The starting design was a helical minibinder of 64 residues, lying across a loop-rich surface of its target, a gluconolactonase from Geodermatophilaceae. All structures and binding outcomes described here were computed, not measured.

Target sequence: MDTLTATPVTDVRPAVHGEGPTWDATRRELVWVDIDAGEVRRATVSPAGVVAEVGVHRGGATVGFVVPAADGGWLLGADGGFTHLDPEGEPRVLVALDREGGTAPDGTRMNDGAVDPVGRLFGGTMAFDERTGAGSLYRVDLDGSVHTVLTDLTISNGIEWTADGRTVYLADSGAATVRAYDYDVETGSFGASRVVVDLSDDDAGAPDGMAIDDEDHLWVAVWGGGQVRRYSPTGELLTVVRVPTENTSSCAFAGPELDHLVISTSTQGLSDEARAAQPDAGRLFVVRPGVTGTPAGVYRGPVDALHQA

Starting design: FGQSILDNYSEEQIEQVYRYMVDDYLAEFEAHGEGRADRWFNRRFKRMSPEVQERVRAAAERLR

Folding the sequences together gives this model.
Amino acid sequence: MDTLTATPVTDVRPAVHGEGPTWDATRRELVWVDIDAGEVRRATVSPAGVVAEVGVHRGGATVGFVVPAADGGWLLGADGGFTHLDPEGEPRVLVALDREGGTAPDGTRMNDGAVDPVGRLFGGTMAFDERTGAGSLYRVDLDGSVHTVLTDLTISNGIEWTADGRTVYLADSGAATVRAYDYDVETGSFGASRVVVDLSDDDAGAPDGMAIDDEDHLWVAVWGGGQVRRYSPTGELLTVVRVPTENTSSCAFAGPELDHLVISTSTQGLSDEARAAQPDAGRLFVVRPGVTGTPAGVYRGPVDALHQA
Amino acid sequence: FGQSILDNYSEEQIEQVYRYMVDDYLAEFEAHGEGRADRWFNRRFKRMSPEVQERVRAAAERLR
């Protein structure tokens, strides 16, 4: 098992609740969110891994994730639905979801999401109070229709596909697991599932955002653990990336060669004493992981309106 | 993920959060036993800010 240490990005303002970095290959930029600030942040990443902030946009009262869209803008999981951010950074709400599975409309929000191999958007929810079973996962199809894929999640989080598109991994932070689902790329449907990572008895924390590398290994941010862990497809722990602040929220491969791992962190829930002991909380961190990532999906559906089926 | 909005919850909303935590504890206890139920409850509680933790404790006192 290998151990690495990530270093803080000092040329980017810390977030309050940093989350969901992804590499926008068209713009050659890192994008991520500060959830409770409702902000989408943008930065350059040089071939040497130097990160420099270049923009910020408002996306809602909360923004759980950001992904690139084919029009040169972005799709957001914002508030209780999906929002488009055009190439100039102007937001437009595409849909406010009728959220099923025991969720109260005003008691849940969008959390993490990602784009599948063919341009469908997936976004999941959680209750603000993290109550069990209140989260769901939604799919936006290329015709603009929105479908419920899973119910009875607790905290829908990182979601990644294998290179062949036949398996999708989903973290549920409340269940403390990462599940692998058979994936039908033709329909966007989830099939049979199995647990591949189980942190329910692990004192390090809960699985949060994820990235997948070019060997189909999962890199899982462990909230509360000050680390990102690399797992093989069968759940073998291969690498630990240590971060000197405990609330590691997500990660993504970035840079022109996808050879840097960028890690988001959060100040959420830290006491004043913990904040003093962790002065880089809320910053991005960076490391060279020794492998490369895969390109992030780009949303290829409509950007003017969505319809929940 | 995270629980920042709880900082702005009313006392009544915090009481509801506590009730959901108890419901979740009892369901976890029935499905997987006391040890696991204790871990799930404590993990959720520890993710709250210290201020929210104190407010949840006060709600527990009022409801018991």

The binder's Phe1 nestled among the target's Met126, Glu130, Ile155, Ser173, Asp208 and Trp223, its backbone hydrogen-bonding to target His17 and Glu19. The binder's second helix ran past target Asp129, Arg131 and Thr132. Its third helix presented Arg39 and Arg43 to the target loop spanning Leu199 to Asp202, and Arg44 and Arg47 to target Asp129 and Glu130.

With Arg44His, recognition of the target was predicted to deteriorate. Histidine kept the arginine's hydrogen bond to the backbone of target Asp129 and leaned on neighboring Glu130, but the binder's Ser4 and Arg43 lost bonds to target Gln268 and Asp202, respectively. A shorter, mostly neutral side chain may have suited this acidic patch less well. The starting design remained the current lead.

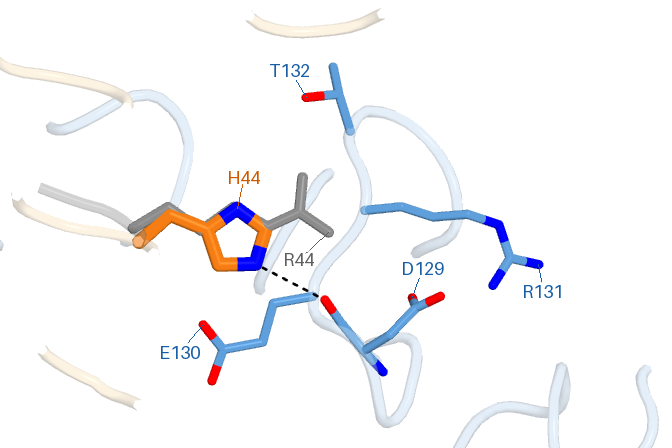
Arg44His beside target Asp129 and Glu130, with the old side chain in gray, the new one in orange and target residues in blue. Here and below, any dashes link polar atoms that lie close in one sampled model; only those that persist from model to model count as bonds in the text.

Relative to the current lead, Tyr20Asn seemed in the model to favor complex formation strongly. Tyrosine had simply rested against target Arg131; asparagine kept that contact and hydrogen-bonded to target Asp106 and Asp129. The binder's Tyr9 and Val17 also reached target Thr103 and Pro105, although some contacts elsewhere lapsed. The small amide probably fitted these charged loops better than the bulky ring, and it was carried forward.

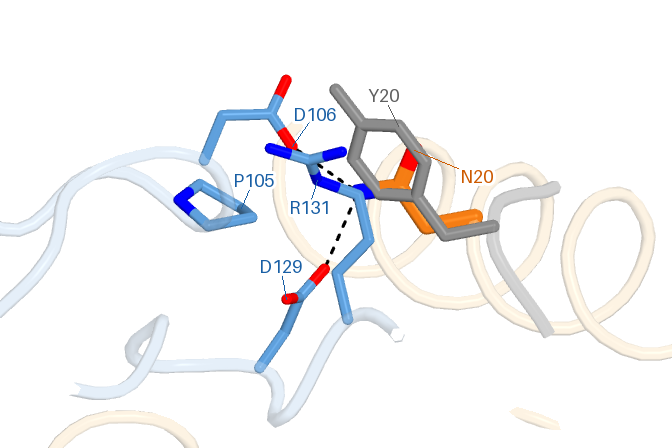
Tyr20Asn among target Pro105, Asp106, Asp129 and Arg131.

As for Phe1Met, predicted binding suffered badly. The binder shifted, and methionine lay outside the pocket the ring had filled, only grazing target Arg275. Hydrogen bonds from binder Gln3, Ser4 and Tyr9 disappeared too, suggesting that the ring had anchored this whole end of the design.

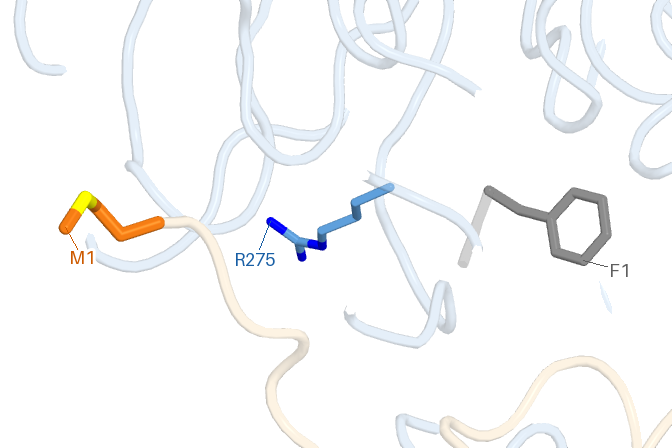
Phe1Met near target Arg275, with the old binder laid onto the new pose.

The Gln3Met variant was expected to bind the target more avidly than the current lead. Position 3 gave up its hydrogen bond to target Glu130 but now lay along both Asp129 and Glu130, while binder Leu6 and Tyr9 settled against target Asp129 and Ala104. An exposed hydrogen bond competes with water, so broader contact may have been worth more. This variant became the current lead.

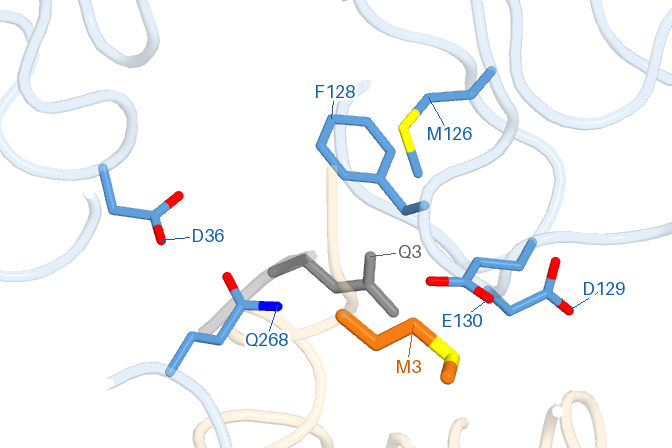
Gln3Met beside target Phe128, Asp129 and Glu130.

Arg43Lys: a worse binder, by prediction. Lysine kept the positive charge and the hydrogen bonds to the backbone of target Leu199 and Asp202, but lost hold of target Ser200. Arginine's broad guanidinium group can bridge several backbone carbonyls, which probably explained its advantage. Arg43 stayed.

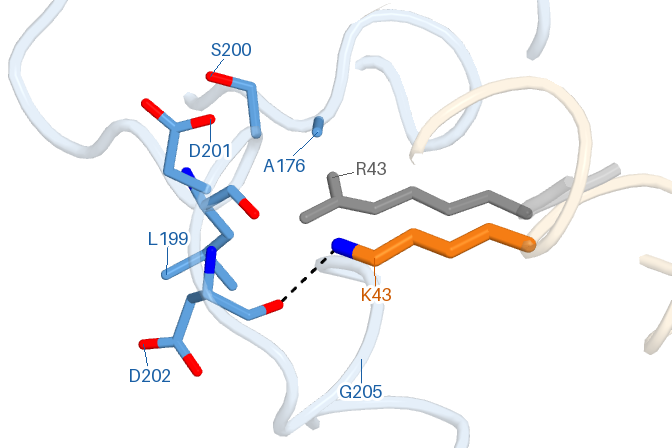
Arg43Lys beside the target loop from Leu199 to Asp202.

With Phe1Met+Arg43Lys, recognition was predicted to deteriorate sharply. Methionine stayed in the pocket, touching target Ile155 and Trp223, but missed the ring's other side-chain contacts. Lysine bonded only to the backbone of target Leu199, and binder Tyr9 let go of target Thr103 and Ala104. Each replacement had already hurt alone, so both plausibly contributed.

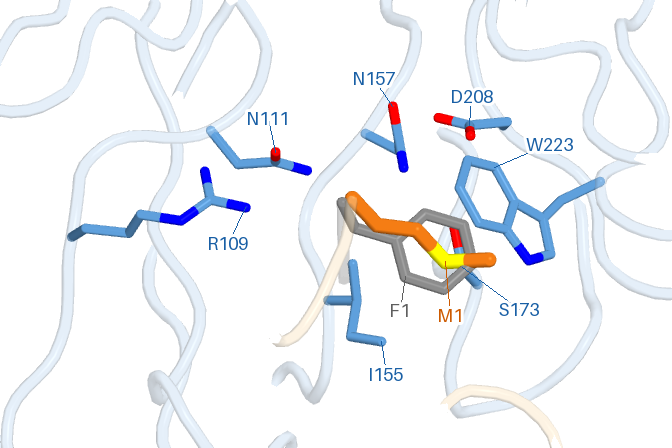
Phe1Met, from the paired variant, among target Ile155, Ser173, Asp208 and Trp223.

Compared with the current lead, Phe1Arg appeared in the model to disfavor complex formation heavily. Arginine left the pocket for a salt bridge with target Asp272, the binder moved, and its Met3 and Ser4 lost contacts. The new charge pair evidently could not make up for the vacated pocket.

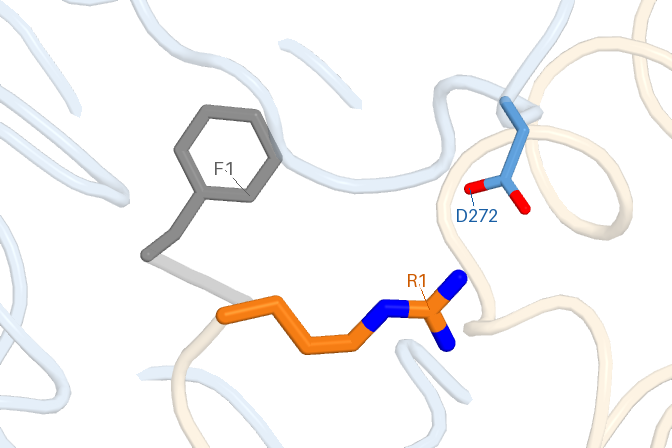
Phe1Arg and target Asp272, with the old binder superimposed on the new pose.

In the case of Ser4Ala+Trp40Phe, predicted binding improved. Alanine surrendered the serine's hydrogen bond to target Asp36 and scarcely met the target. Phenylalanine lost the tryptophan's bond to the backbone of target Gly174 but still covered Ala175 and Ser200. These contacts did not explain the gain. Alanine's preference for helices might have helped, but neither replacement was tested alone. Both were carried forward.

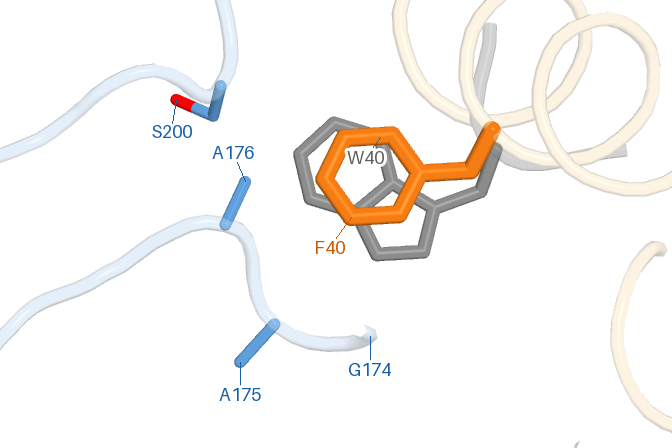
Trp40Phe beside target Gly174, Ala175, Ala176 and Ser200.

The Met3Gln variant was expected to bind far less avidly than the current lead. The restored glutamine turned from target Asp129 and Glu130 to hydrogen-bond with the backbone of target Ala127 and Phe128. As in the earlier exchange at this position, methionine's contact along the acidic pair seemed to matter more than glutamine's hydrogen bonds.

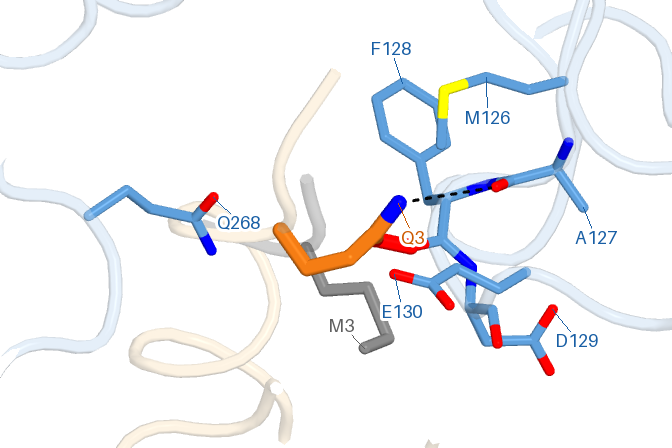
Met3Gln beside target Ala127, Phe128, Asp129 and Glu130.

Phe1Met, on the lead now carrying Met3, Ala4 and Phe40: essentially no change in predicted binding. Methionine sat against target Ile155, Ser173, Asp208 and Trp223, with its backbone bonded to target His17, Arg109 and Asn111. It reproduced more of the ring's contacts than before, so tolerance of methionine apparently depended on the rest of the binder. Phe1 was retained.

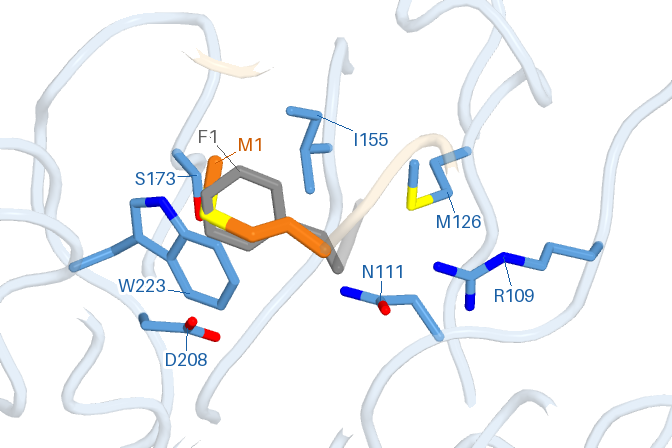
Phe1Met among target Arg109, Asn111, Ile155, Asp208 and Trp223.

With Met3Arg+Arg47Leu, recognition was predicted to deteriorate severely. The variant could not be placed on the target with confidence, so its contacts were unknown. Binder Met3 had lain against target Glu130, and binder Arg47 had formed a salt bridge with it, which leucine cannot do. Either replacement, or both, could have been responsible.

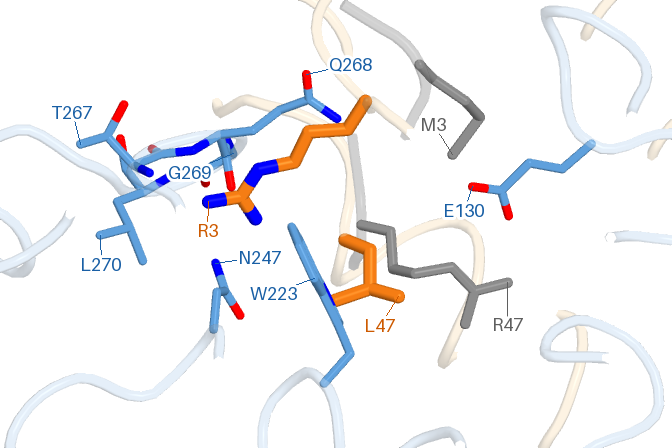
Met3Arg+Arg47Leu laid onto the earlier design's pose, near target Glu130, Trp223 and Gln268.

Against the current lead, Phe1Gly seemed in the model to disfavor complex formation greatly. Without a side chain, position 1 kept only a backbone hydrogen bond to target Gln268. Binder Gly2 also lost its bond to target Arg109, and binder Tyr9 its bonds to target Thr103 and Ala104. New contacts along the binder's third helix apparently could not offset an empty pocket.

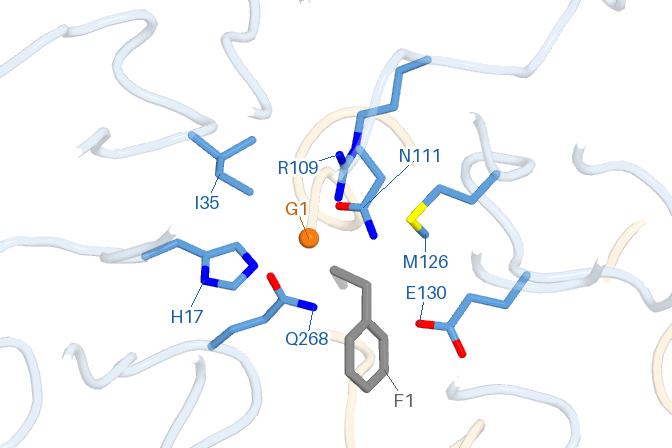
Phe1Gly near target His17, Arg109, Met126 and Gln268.

As for Met3Phe+Arg43Glu, predicted binding suffered greatly. Phenylalanine touched target Asp129 and Glu130 as methionine had, whereas glutamate found no lasting partner. A carboxylate cannot donate hydrogen bonds to backbone carbonyls and would likely be repelled by target Asp201 and Asp202. That made Arg43Glu a natural suspect, although its share was not isolated.

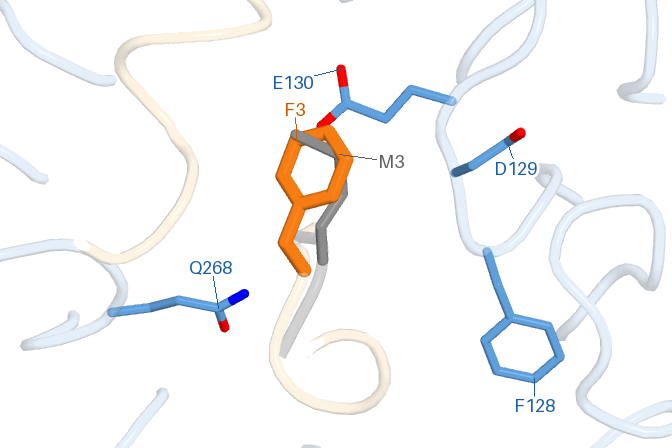
Met3Phe, from the variant with Arg43Glu, beside target Phe128, Asp129 and Glu130.

The Arg44Asn variant was expected to bind much less avidly than the current lead. Arginine had held target Asp129 through both a salt bridge and a hydrogen bond to its backbone; asparagine merely brushed target Glu130. Binder Asn20 also lost its bond to target Asp106. Together with the histidine result, this suggested that position 44 needed reach and positive charge.

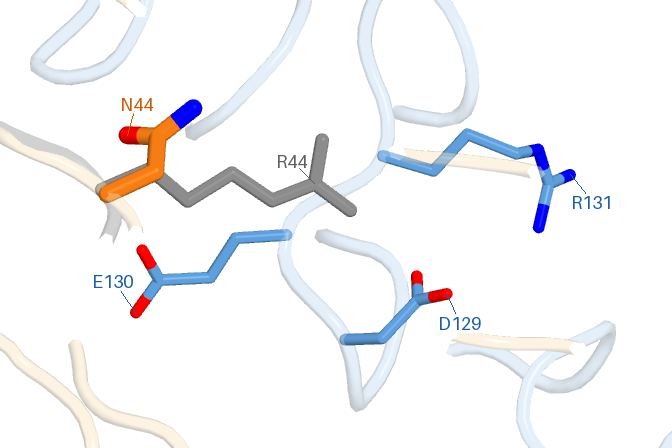
Arg44Asn beside target Asp129, Glu130 and Arg131.

Tyr9Arg+Phe40Leu: a far worse binder, by prediction. Tyrosine had hydrogen-bonded to the backbone of target Thr103 and Ala104 and rested on Ala104 and Pro105, but arginine only skimmed target Phe128. Leucine lost the phenylalanine's seat on target Ala175 and Ser200. Both aromatic contacts went at once, so their costs could not be separated.

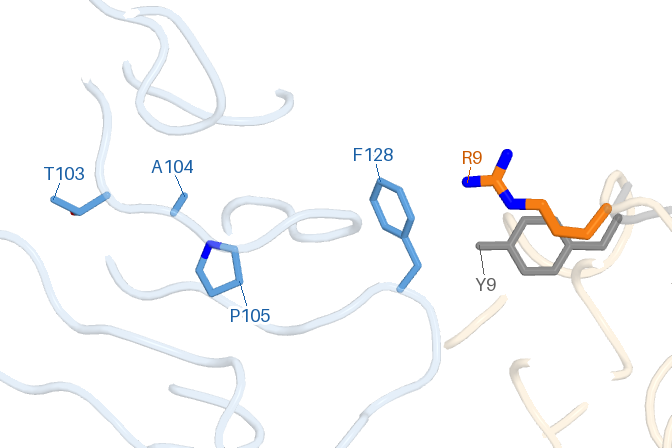
Tyr9Arg near target Thr103, Ala104, Pro105 and Phe128.

With Met3Phe+Asp24Glu, recognition was predicted to deteriorate steeply. Phenylalanine still met target Asp129 and Glu130, and glutamate preserved the aspartate's hydrogen bonds to target Thr132, so the local contacts offered no explanation. Elsewhere, binder Gly2 and Tyr9 lost hydrogen bonds to the target. One or both larger side chains may have nudged the binder out of its close fit.

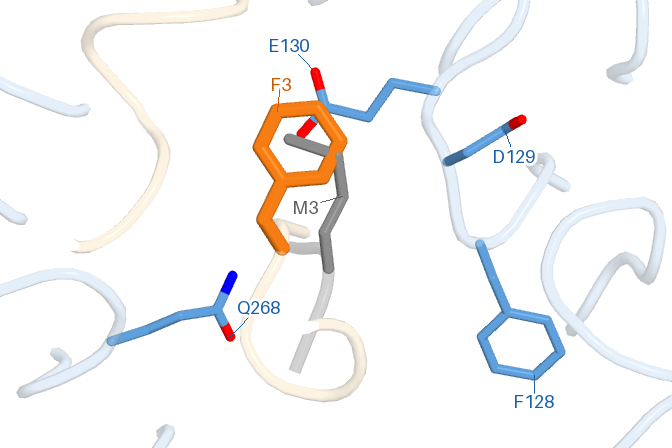
Met3Phe, from the variant with Asp24Glu, beside target Phe128, Asp129 and Glu130.

The best design overall carried Gln3Met+Ser4Ala+Tyr20Asn+Trp40Phe. It was predicted to bind far better than the starting design, and its interface was modelled with confidence.

Final design: FGMAILDNYSEEQIEQVYRNMVDDYLAEFEAHGEGRADRFFNRRFKRMSPEVQERVRAAAERLR

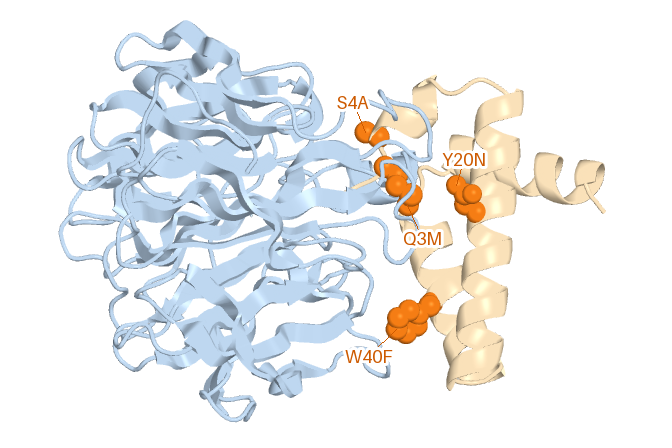
The final complex, with the target in pale blue, the binder in pale orange and side chains that differ from the start as orange spheres.

The predictions favored a binder that filled the pocket by target Ile155 and Trp223 with a large hydrophobic side chain at position 1. Phenylalanine was the dependable choice, with methionine matching it in only one background. Binder position 3 did better with methionine than glutamine, and position 20 did far better with a compact amide that could hydrogen-bond to target Asp106 and Asp129. Arginine was preferred at binder positions 43 and 44, the former gripping the backbone around target Ser200 and the latter pairing with target Asp129.

The favored design also had alanine at position 4, aromatic rings at 9 and 40, aspartate at 24 and arginine at 47, although these were examined only in paired replacements. The predictions argued against glycine or arginine at position 1, against shorter, neutral or acidic substitutes for Arg43 and Arg44, and, less certainly, against phenylalanine at position 3.